# A nanobody against an antibiotic biosynthesis monooxygenase

The target is an antibiotic biosynthesis monooxygenase from Thermodesulfobacteriota.

Target sequence: MGKIAVVATMIAKPGKEDALKQELLGLIEPSRADEGCLKYHLHQDQADPTVFVFYENWESKELLDAHLAQPHLKAFGEKAGELLAEPFGVRILDILA

Starting nanobody, numbered sequentially: QVQLQESGGGLVQAGGSLRLSCAASGNTDNINYMGWYRQAPGKERELVAGIQLGIITRYADSVKGRFTISRDNAKNTVYLQMNSLKPEDTAVYYCAVILYYEPGRGYEYDYWGQGTQVTVSS

Modelled complex:
């Protein structure tokens, strides 16, 4: 399995934007240290502060799956449900260019 | 074309525990989010717990600290461990799934199970 891209979109509950942002920022250094992480960038929508987007690249789907099982992701997952307005969107993508 | 089958309900005394299971079958490759809802007589169906990708969990305030949702990805099964049960937890418990999720959609469930009765006696 080859390198992949991931786009993940998270929408905070109204009034929880800053709390969600801090939790997502807390994922950056641990996630970049996970084996196979090639890029891990967090963005906030300029027009809608509740919307956050990750752009990620991973060496393989297997290494992405290992990342999702790490303690820092599980800890985030236990907190995130109260902060998110809806389920987060995830697209796992082939890199064409 | 997902079928959901709940099990594990029953009668239990207050303070007791139950473990509910929801097994998904059919075209399960695309299940994004699974949730437990409950409906007591004369009340509207309400969220109990939800789980996305085996990672992100969400709980109703009334069950936090007492209930735990988990998912066995290999079996396409979600579990609800219910501890410290109260008479107020008496309801029919339903499993529900969202297959594909697009941002802005909210919690629009694609499939629901038939329900399993949980009765907590004082």
């Amino acid at each position: 399995m080859g390198k992949i891209a991931v786009v993940a979109t998270m929408i905070a509950k109204p009034g929880k934007e800053d709390a969600l942002k801090q939790e997502l920022l807390g994922l950056i250094e641990p996630s970049r240290a996970d084996e196979g992480c090639l890029k891990y960038h967090l963005h906030q929508d300029q027009a809608d502060p509740t919307v956050f987007v990750f752009y990620e690249n991973w060496e393989s789907k297997e290494l992405l799956d290992a990342h999702l099982a790490q303690p820092h992701l599980k800890a985030f997952g236990e907190k995130a449900g109260e902060l998110l307005a809806e389920p987060f969107g995830v697209r796992i993508l082939d890199i064409l260019a | 074309q997902v079928q959901l089958q709940e099990s594990g309900g029953g009668l239990v005394q207050a303070g007791g525990s139950l473990r509910l299971s929801c097994a998904a079958s059919g075209n399960t490759d695309n299940i994004n989010y699974m949730g437990w809802y409950r409906q007591a007589p004369g009340k509207e169906r309400e969220l109990v717990a939800g789980i996305q990708l085996g990672i992100i969990t969400r709980y109703a305030d009334s069950v936090k600290g007492r209930f735990t949702i988990s998912r066995d990805n290999a079996k396409n099964t979600v579990y609800l461990q219910m501890n410290s049960l109260k008479p107020e937890d008496t309801a029919v418990y339903y499993c529900a799934v969202i297959l594909y999720y697009e941002p802005g959609r909210g919690y629009e469930y694609d499939y629901w199970g038939q329900g399993t009765q949980v009765t907590v006696s004082s």

All structures and binding outcomes here are predictions, with no affinity measurements behind them.

## Gly104 to Arg, Gly106 to Tyr

Replacing the nanobody's Gly104 with Arg and Gly106 with Tyr, both in CDR3, leaves predicted binding about the same. Arg104 keeps the backbone hydrogen bond to target Glu86 and adds a salt bridge to Asp48, a hydrogen bond to Thr50 and packing on Ile11. Tyr106 finds no lasting partner. Lost packing by binder Tyr101 and Tyr107 may offset the gains, and the starting design remains the incumbent.

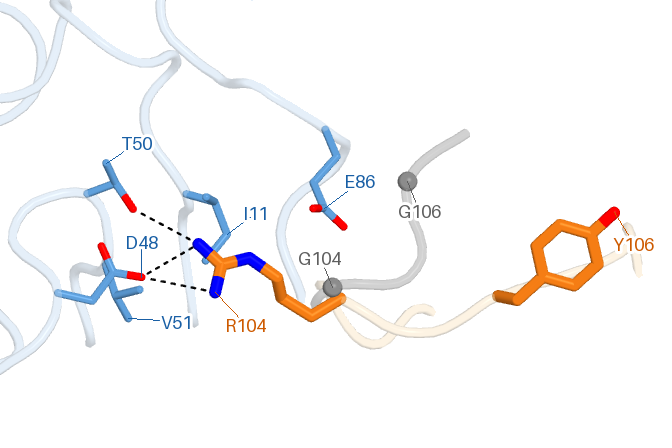
Gly104 to Arg and Gly106 to Tyr near target Ile11, Asp48, Thr50 and Glu86, with old side chains gray, new ones orange and target residues blue. In every panel, a dashed line is a polar contact in that particular model; the text counts only contacts that most of the models share.

## Ile55 to Phe, Ile56 to Gly, Thr57 to Pro

With Ile55 to Phe, Ile56 to Gly and Thr57 to Pro in CDR2, computed binding goes down. No reliable pose emerges. In the incumbent, Ile55 touches target Leu68, Ile56 lies against Ala80 and Phe88, and the Thr57 backbone hydrogen-bonds to Gly77 and Gly81. Glycine removes a hydrophobic side chain and proline a backbone NH; either could undermine the loop's grip.

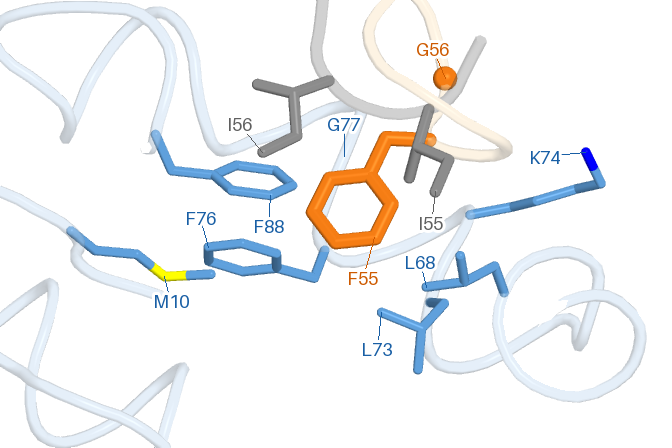
Ile55 to Phe and Ile56 to Gly near target Leu68, Phe76, Gly77 and Phe88.

## Tyr101 to Phe, Pro103 to Asn, Gly106 to Thr

The calculation is roughly indifferent to Tyr101 to Phe, Pro103 to Asn and Gly106 to Thr. Phe101 loses contact with target Glu86 but stays on Pro87 and Phe88. Asn103 hydrogen-bonds to target Glu86 and the Gly89 backbone, perhaps compensating, while Thr106 holds no contact. The incumbent stands.

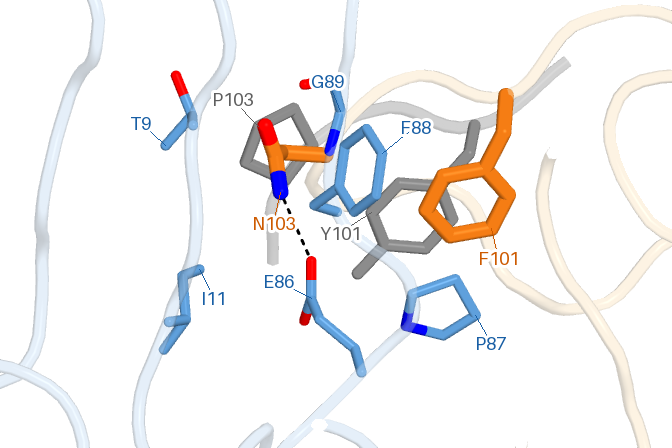
Pro103 to Asn and Tyr101 to Phe beside target Thr9 and Glu86 through Gly89.

## Gln52 to Ile, Arg58 to Trp, Ile98 to Val

Gln52 to Ile and Arg58 to Trp in CDR2, with Ile98 to Val in CDR3, make little difference to computed binding. The pose shifts, however. Trp58 spreads over target Ala80, Gly81, Leu84, Glu86 and Pro87, where arginine met only Gly81. Ile52 cannot make glutamine's hydrogen bond to the target's Phe88 backbone, and Val98 is out of contact. The rearrangement seems an even trade and is not kept.

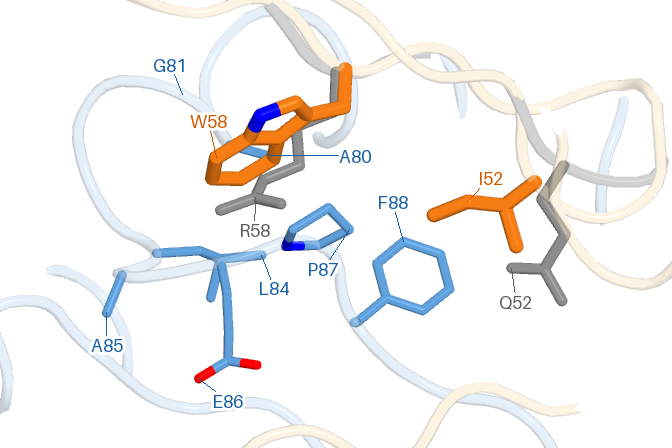
Arg58 to Trp and Gln52 to Ile near target Ala80, Leu84, Pro87 and Phe88, with the old binder laid onto the new pose.

## Tyr101 to Phe, Tyr107 to Leu

Predicted binding holds level with Tyr101 to Phe and Tyr107 to Leu. Phe101 gives up the hydrogen bond to target Glu86 but keeps its packing, and Leu107 retains Pro87 while losing Glu86. Neither hydroxyl appears essential here. The starting design carries on.

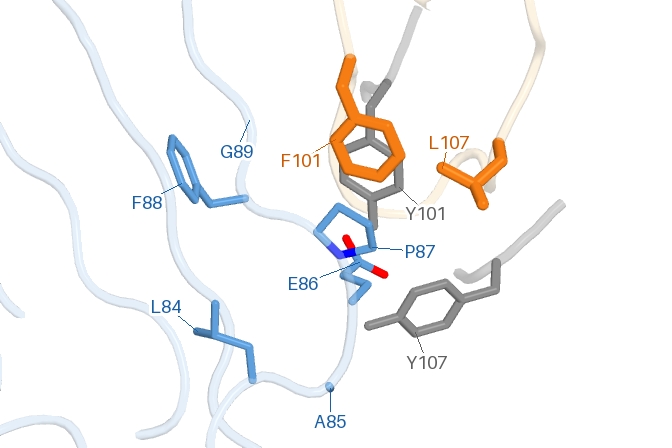
Tyr101 to Phe and Tyr107 to Leu beside target Glu86, Pro87 and Phe88.

## Tyr33 to Asn, Ile55 to Lys

Tyr33 to Asn in CDR1, together with Ile55 to Lys, is disfavored by the calculation. The nanobody no longer docks convincingly. Tyr33 had rested on target Pro87 and Ile55 on Leu68, and a small amide and a charged amine are plausibly poor partners for those nonpolar surfaces.

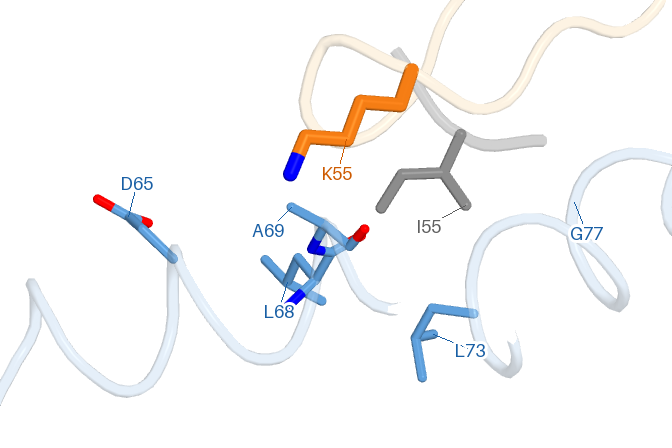
Ile55 to Lys near target Leu68 and Leu73.

## Ile55 to Val, Arg58 to Thr

After Ile55 to Val and Arg58 to Thr, the modelled interface is about as good as before. Valine, still branched and hydrophobic, touches target Leu73 as well as Leu68. Thr58 drops the contact with target Gly81, suggesting that the arginine contributes little. The incumbent is unchanged.

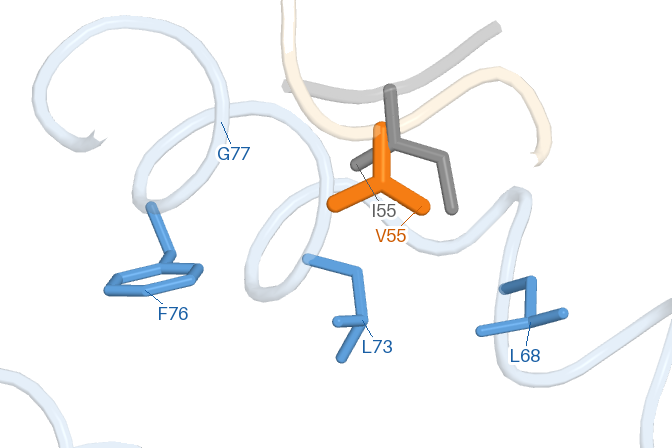
Ile55 to Val among target Leu68, Leu73 and Phe76.

## Ile56 to Arg, Tyr107 to Asp

The variant with Ile56 to Arg and Tyr107 to Asp is predicted to bind more weakly. Its pose is uncertain, so any explanation rests on the old contacts. Arginine would bring a charge against target Ala80 and Phe88, and aspartate would put an acid where tyrosine lay against target Glu86.

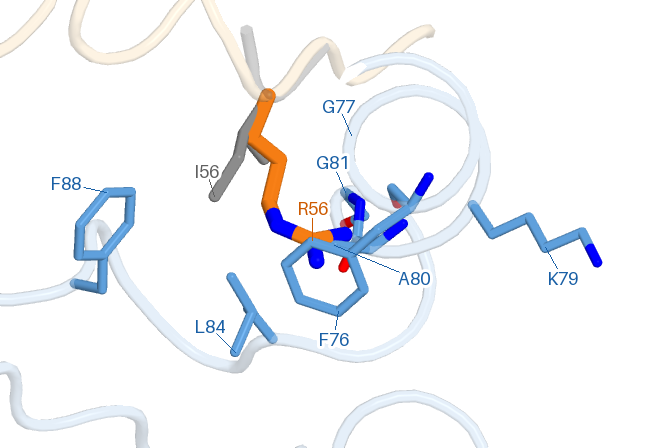
Ile56 to Arg near target Ala80, Leu84 and Phe88, with the variant laid onto the earlier design's pose.

## Leu53 to Phe, Ile56 to Tyr, Pro103 to Val

With Leu53 to Phe, Ile56 to Tyr and Pro103 to Val, predicted binding is much stronger. Phe53 extends from target Phe88 to Val90. Tyr56 keeps target Ala80 and Phe88 and adds Gly81, Leu84, Glu86 and Pro87, while Val103 reaches beyond Thr9 to Ile11 and Glu86. Fuller burial of the surface around target Phe88 is a likely explanation, although no single replacement can be credited. This variant becomes the incumbent.

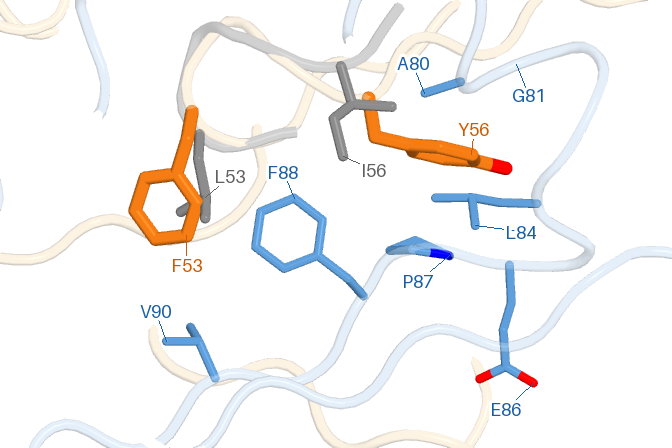
Ile56 to Tyr and Leu53 to Phe against target Ala80, Leu84, Pro87, Phe88 and Val90.

## Gln52 to Ser, Arg58 to Glu

Computed binding goes up with Gln52 to Ser and Arg58 to Glu. Ser52 keeps only the packing on target Phe88, and Glu58 merely grazes Pro87. The gains are in CDR1: binder Asp29 hydrogen-bonds through its backbone to target Lys61, Asn30 meets Ile92, and Asn32 bonds to the Val90 backbone. A smaller residue at 52 may let that loop settle closer. Although binder Glu102 loses its salt bridge to target Arg91, both replacements carry forward.

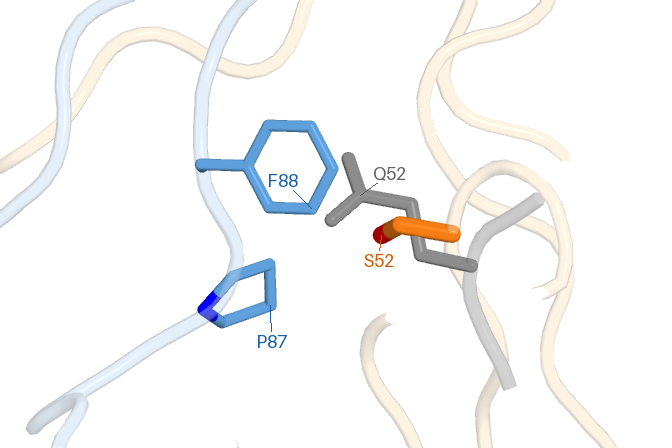
Gln52 to Ser beside target Pro87 and Phe88.

## Asn32 to Tyr, Tyr56 to Trp

The modelled interface deteriorates sharply with Asn32 to Tyr and Tyr56 to Trp. The hydrogen bond from position 32 moves from the target's Val90 backbone to that of Phe88, and Trp56 loses Ala80. Binder Tyr33 and Ser52 also lose their packing, as though the larger rings disturb the fit of their neighbors.

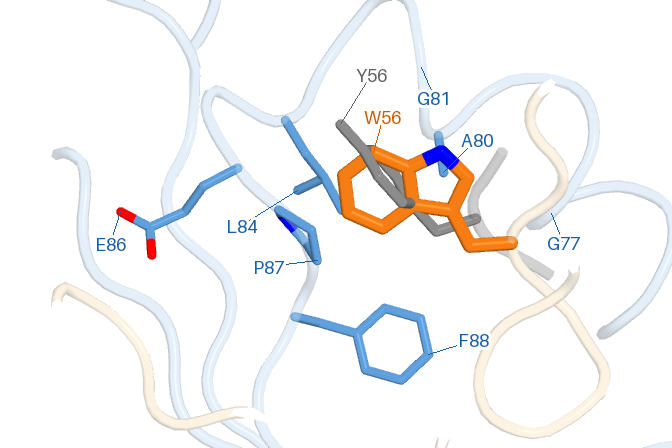
Tyr56 to Trp near target Ala80, Leu84, Pro87 and Phe88.

## Ser52 to His, Phe53 to Tyr

Ser52 to His with Phe53 to Tyr is strongly disfavored by the calculation. His52 adds target Pro87 and Tyr53 adds Leu68, but binder Asn32, Ile55 and Tyr100 lose packing on Val90, Phe76 and Gly89, respectively. Extra bulk at 52, or a hydroxyl among nonpolar residues at 53, could be responsible.

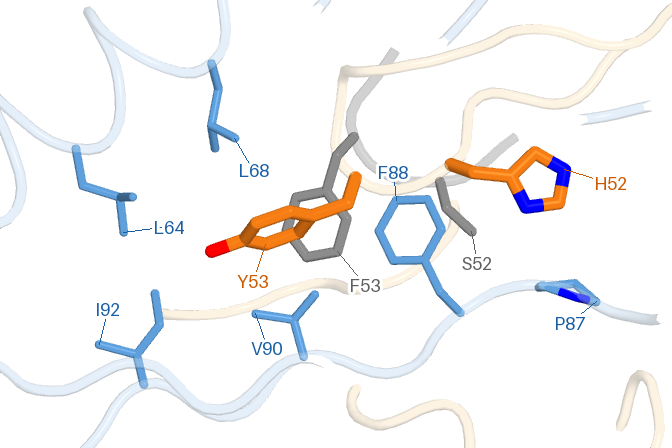
Phe53 to Tyr and Ser52 to His near target Leu68, Pro87, Phe88 and Val90.

## Tyr101 to Phe, Val103 to Pro

Combining Tyr101 to Phe with Val103 to Pro gives a variant predicted to bind more tightly. Phe101 stays on target Glu86 and Pro87 without the hydrogen bond, Pro103 stays on Thr9 and Ile11, and both let go of Phe88. These contacts do not explain the gain, though proline may stiffen CDR3. Phe101 brought no gain in earlier combinations, so context probably matters. This is the new incumbent.

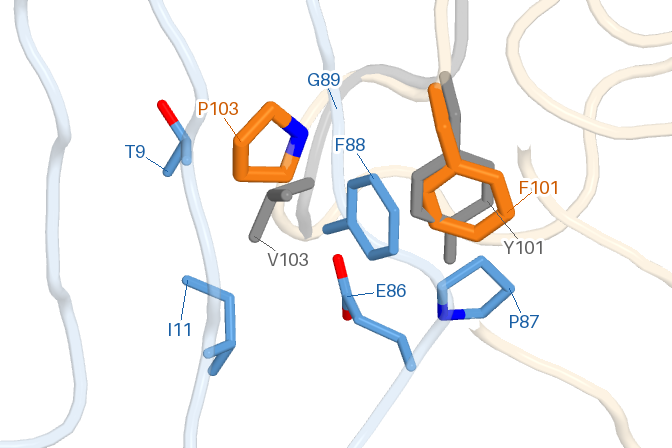
Tyr101 to Phe and Val103 to Pro near target Thr9, Ile11, Glu86 and Pro87.

## Asn32 to Asp, Phe101 to Gln

Asn32 to Asp and Phe101 to Gln send computed binding far down. Aspartate lacks the amide that can donate a hydrogen bond to the target's Val90 backbone, and that bond disappears, along with the contacts of binder Asp29 and Asn30. Gln101 gains a bond to the target's Pro87 backbone, apparently too little to make up for the loosened CDR1.

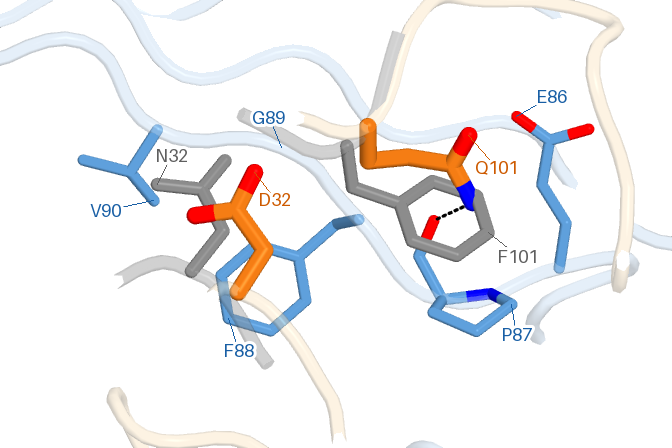
Phe101 to Gln and Asn32 to Asp along target Glu86 through Val90.

## Asn30 to Ser, Phe53 to Leu, Phe101 to Tyr

Predicted binding is much weaker with Asn30 to Ser, Phe53 to Leu and Phe101 to Tyr. Ser30 loses both the hydrogen bond to the target's Val90 backbone and the packing on Ile92, and Leu53 no longer reaches Leu68. The shorter side chains probably cost more than Tyr101 recovers by bonding to target Glu86.

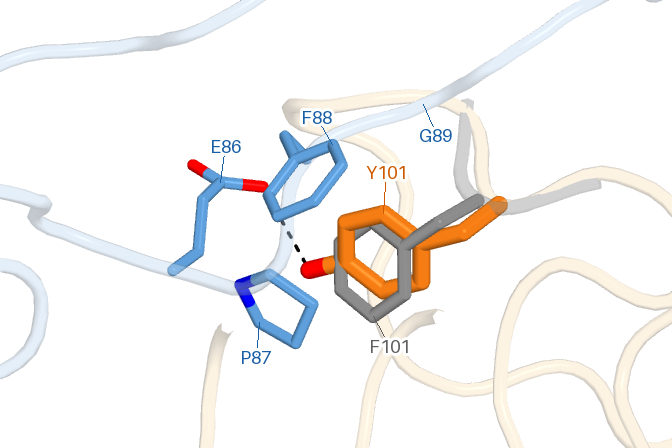
Phe101 to Tyr beside target Glu86, Pro87 and Phe88.

## Ser52 to Phe, Phe101 to Tyr, Pro103 to Lys

The calculation heavily disfavors Ser52 to Phe, Phe101 to Tyr and Pro103 to Lys. Phe52 adds target Pro87, Tyr101 packs as before, and Lys103 forms a salt bridge with Asp48 but leaves Thr9. Meanwhile binder Asp29 and Asn30 lose their hydrogen bonds and Tyr33 its packing, consistent with a ring at 52 displacing CDR1.

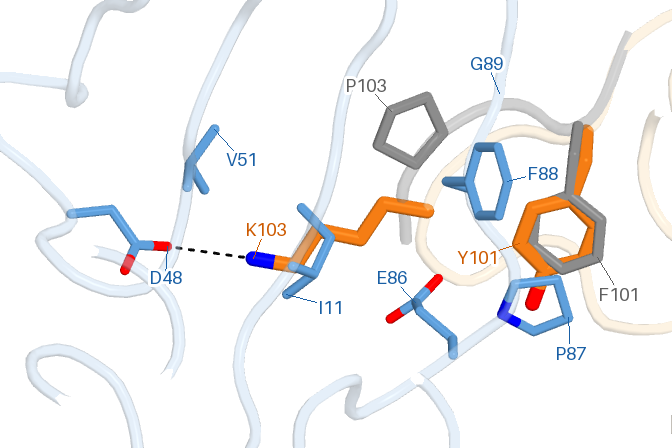
Phe101 to Tyr and Pro103 to Lys near target Ile11, Asp48, Glu86 and Pro87.

## Tyr100 to Phe, Pro103 to Thr

With Tyr100 to Phe and Pro103 to Thr, the modelled interface deteriorates. Phe100 still covers target Gly89, Val90 and Arg91, and Thr103 adds Glu86 to Thr9 and Ile11. The contacts offer no explanation, though losing proline's rigidity might matter.

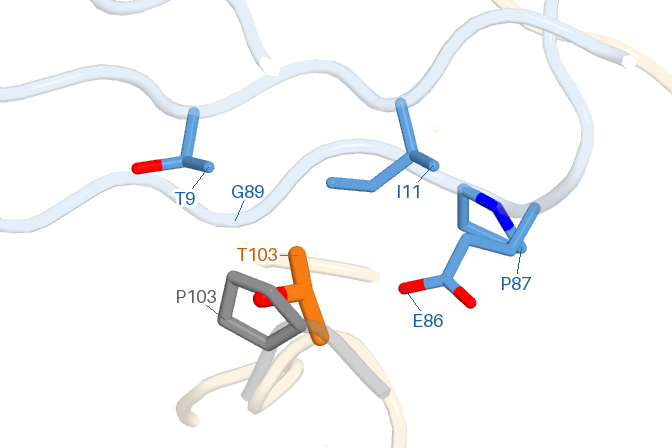
Pro103 to Thr near target Thr9, Ile11 and Glu86.

## Ser52 to Asp, Tyr100 to Pro

Ser52 to Asp with Tyr100 to Pro is predicted to bind far more weakly. No dependable pose remains. Aspartate would place a charge against target Phe88, while proline removes the ring lying along Gly89 to Arg91 and may distort CDR3.

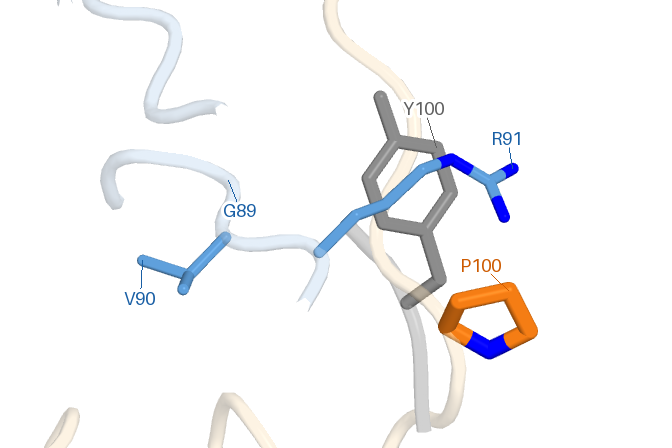
Tyr100 to Pro beside target Gly89, Val90 and Arg91.

## Phe101 to Tyr, Tyr107 to Glu

Computed binding goes down steeply with Phe101 to Tyr and Tyr107 to Glu. Tyr101 regains its hydrogen bond to target Glu86, but Glu107 loses Pro87. As with aspartate earlier, an acid at 107 may be repelled by target Glu86, though Tyr101 could share the blame.

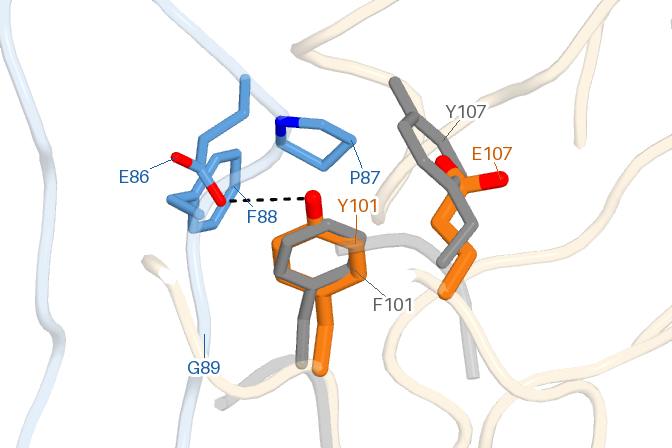
Phe101 to Tyr and Tyr107 to Glu near target Glu86, Pro87 and Phe88.

## What this target wants from a binder

The best design is the incumbent obtained with Tyr101 to Phe and Val103 to Pro. It differs from the start by Ser52, Phe53, Tyr56, Glu58 and Phe101, has a confidently modelled interface, and is predicted to bind far more tightly.

Final nanobody: QVQLQESGGGLVQAGGSLRLSCAASGNTDNINYMGWYRQAPGKERELVAGISFGIYTEYADSVKGRFTISRDNAKNTVYLQMNSLKPEDTAVYYCAVILYFEPGRGYEYDYWGQGTQVTVSS

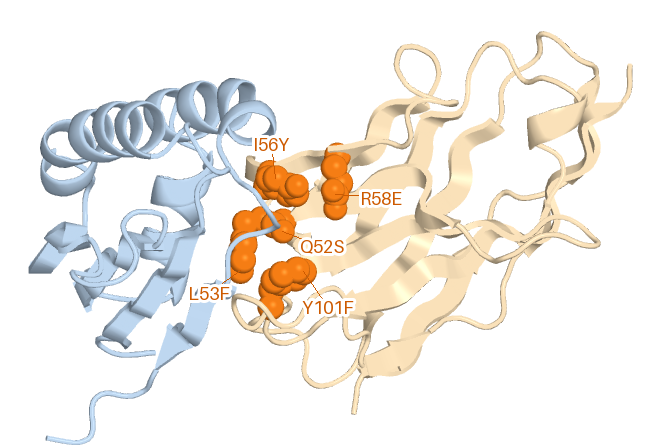
The whole final complex, with the target pale blue, the binder pale orange and side chains that differ from the start as orange spheres.

The predictions favor hydrophobic and aromatic cover of the target's Glu86 to Ile92 stretch, above all Pro87 and Phe88. In CDR2, that means Phe53 against target Leu68, Phe88 and Val90, a branched aliphatic residue at 55 against the neighboring helical surface, Tyr56 across Leu84 and Glu86 to Phe88, and a small, uncharged residue at 52. In CDR1, they favor asparagines at 30 and 32 bonding to the target's Val90 backbone, with Tyr33 on Pro87. In CDR3, Tyr100 lies along target Gly89 to Arg91, Phe101 and Tyr107 cover Pro87, and Pro103 meets Thr9 and Ile11.

Since the replacements came in groups, the cautions are inferences. The calculation disfavors variants with rings at binder position 52, charges at 52, 55 or 56, acids at 107, or proline at 57 or 100. Salt bridges to target Asp48 bring no net predicted gain, and new contacts seem a poor bargain when they cost CDR1 its hold on the target's backbone.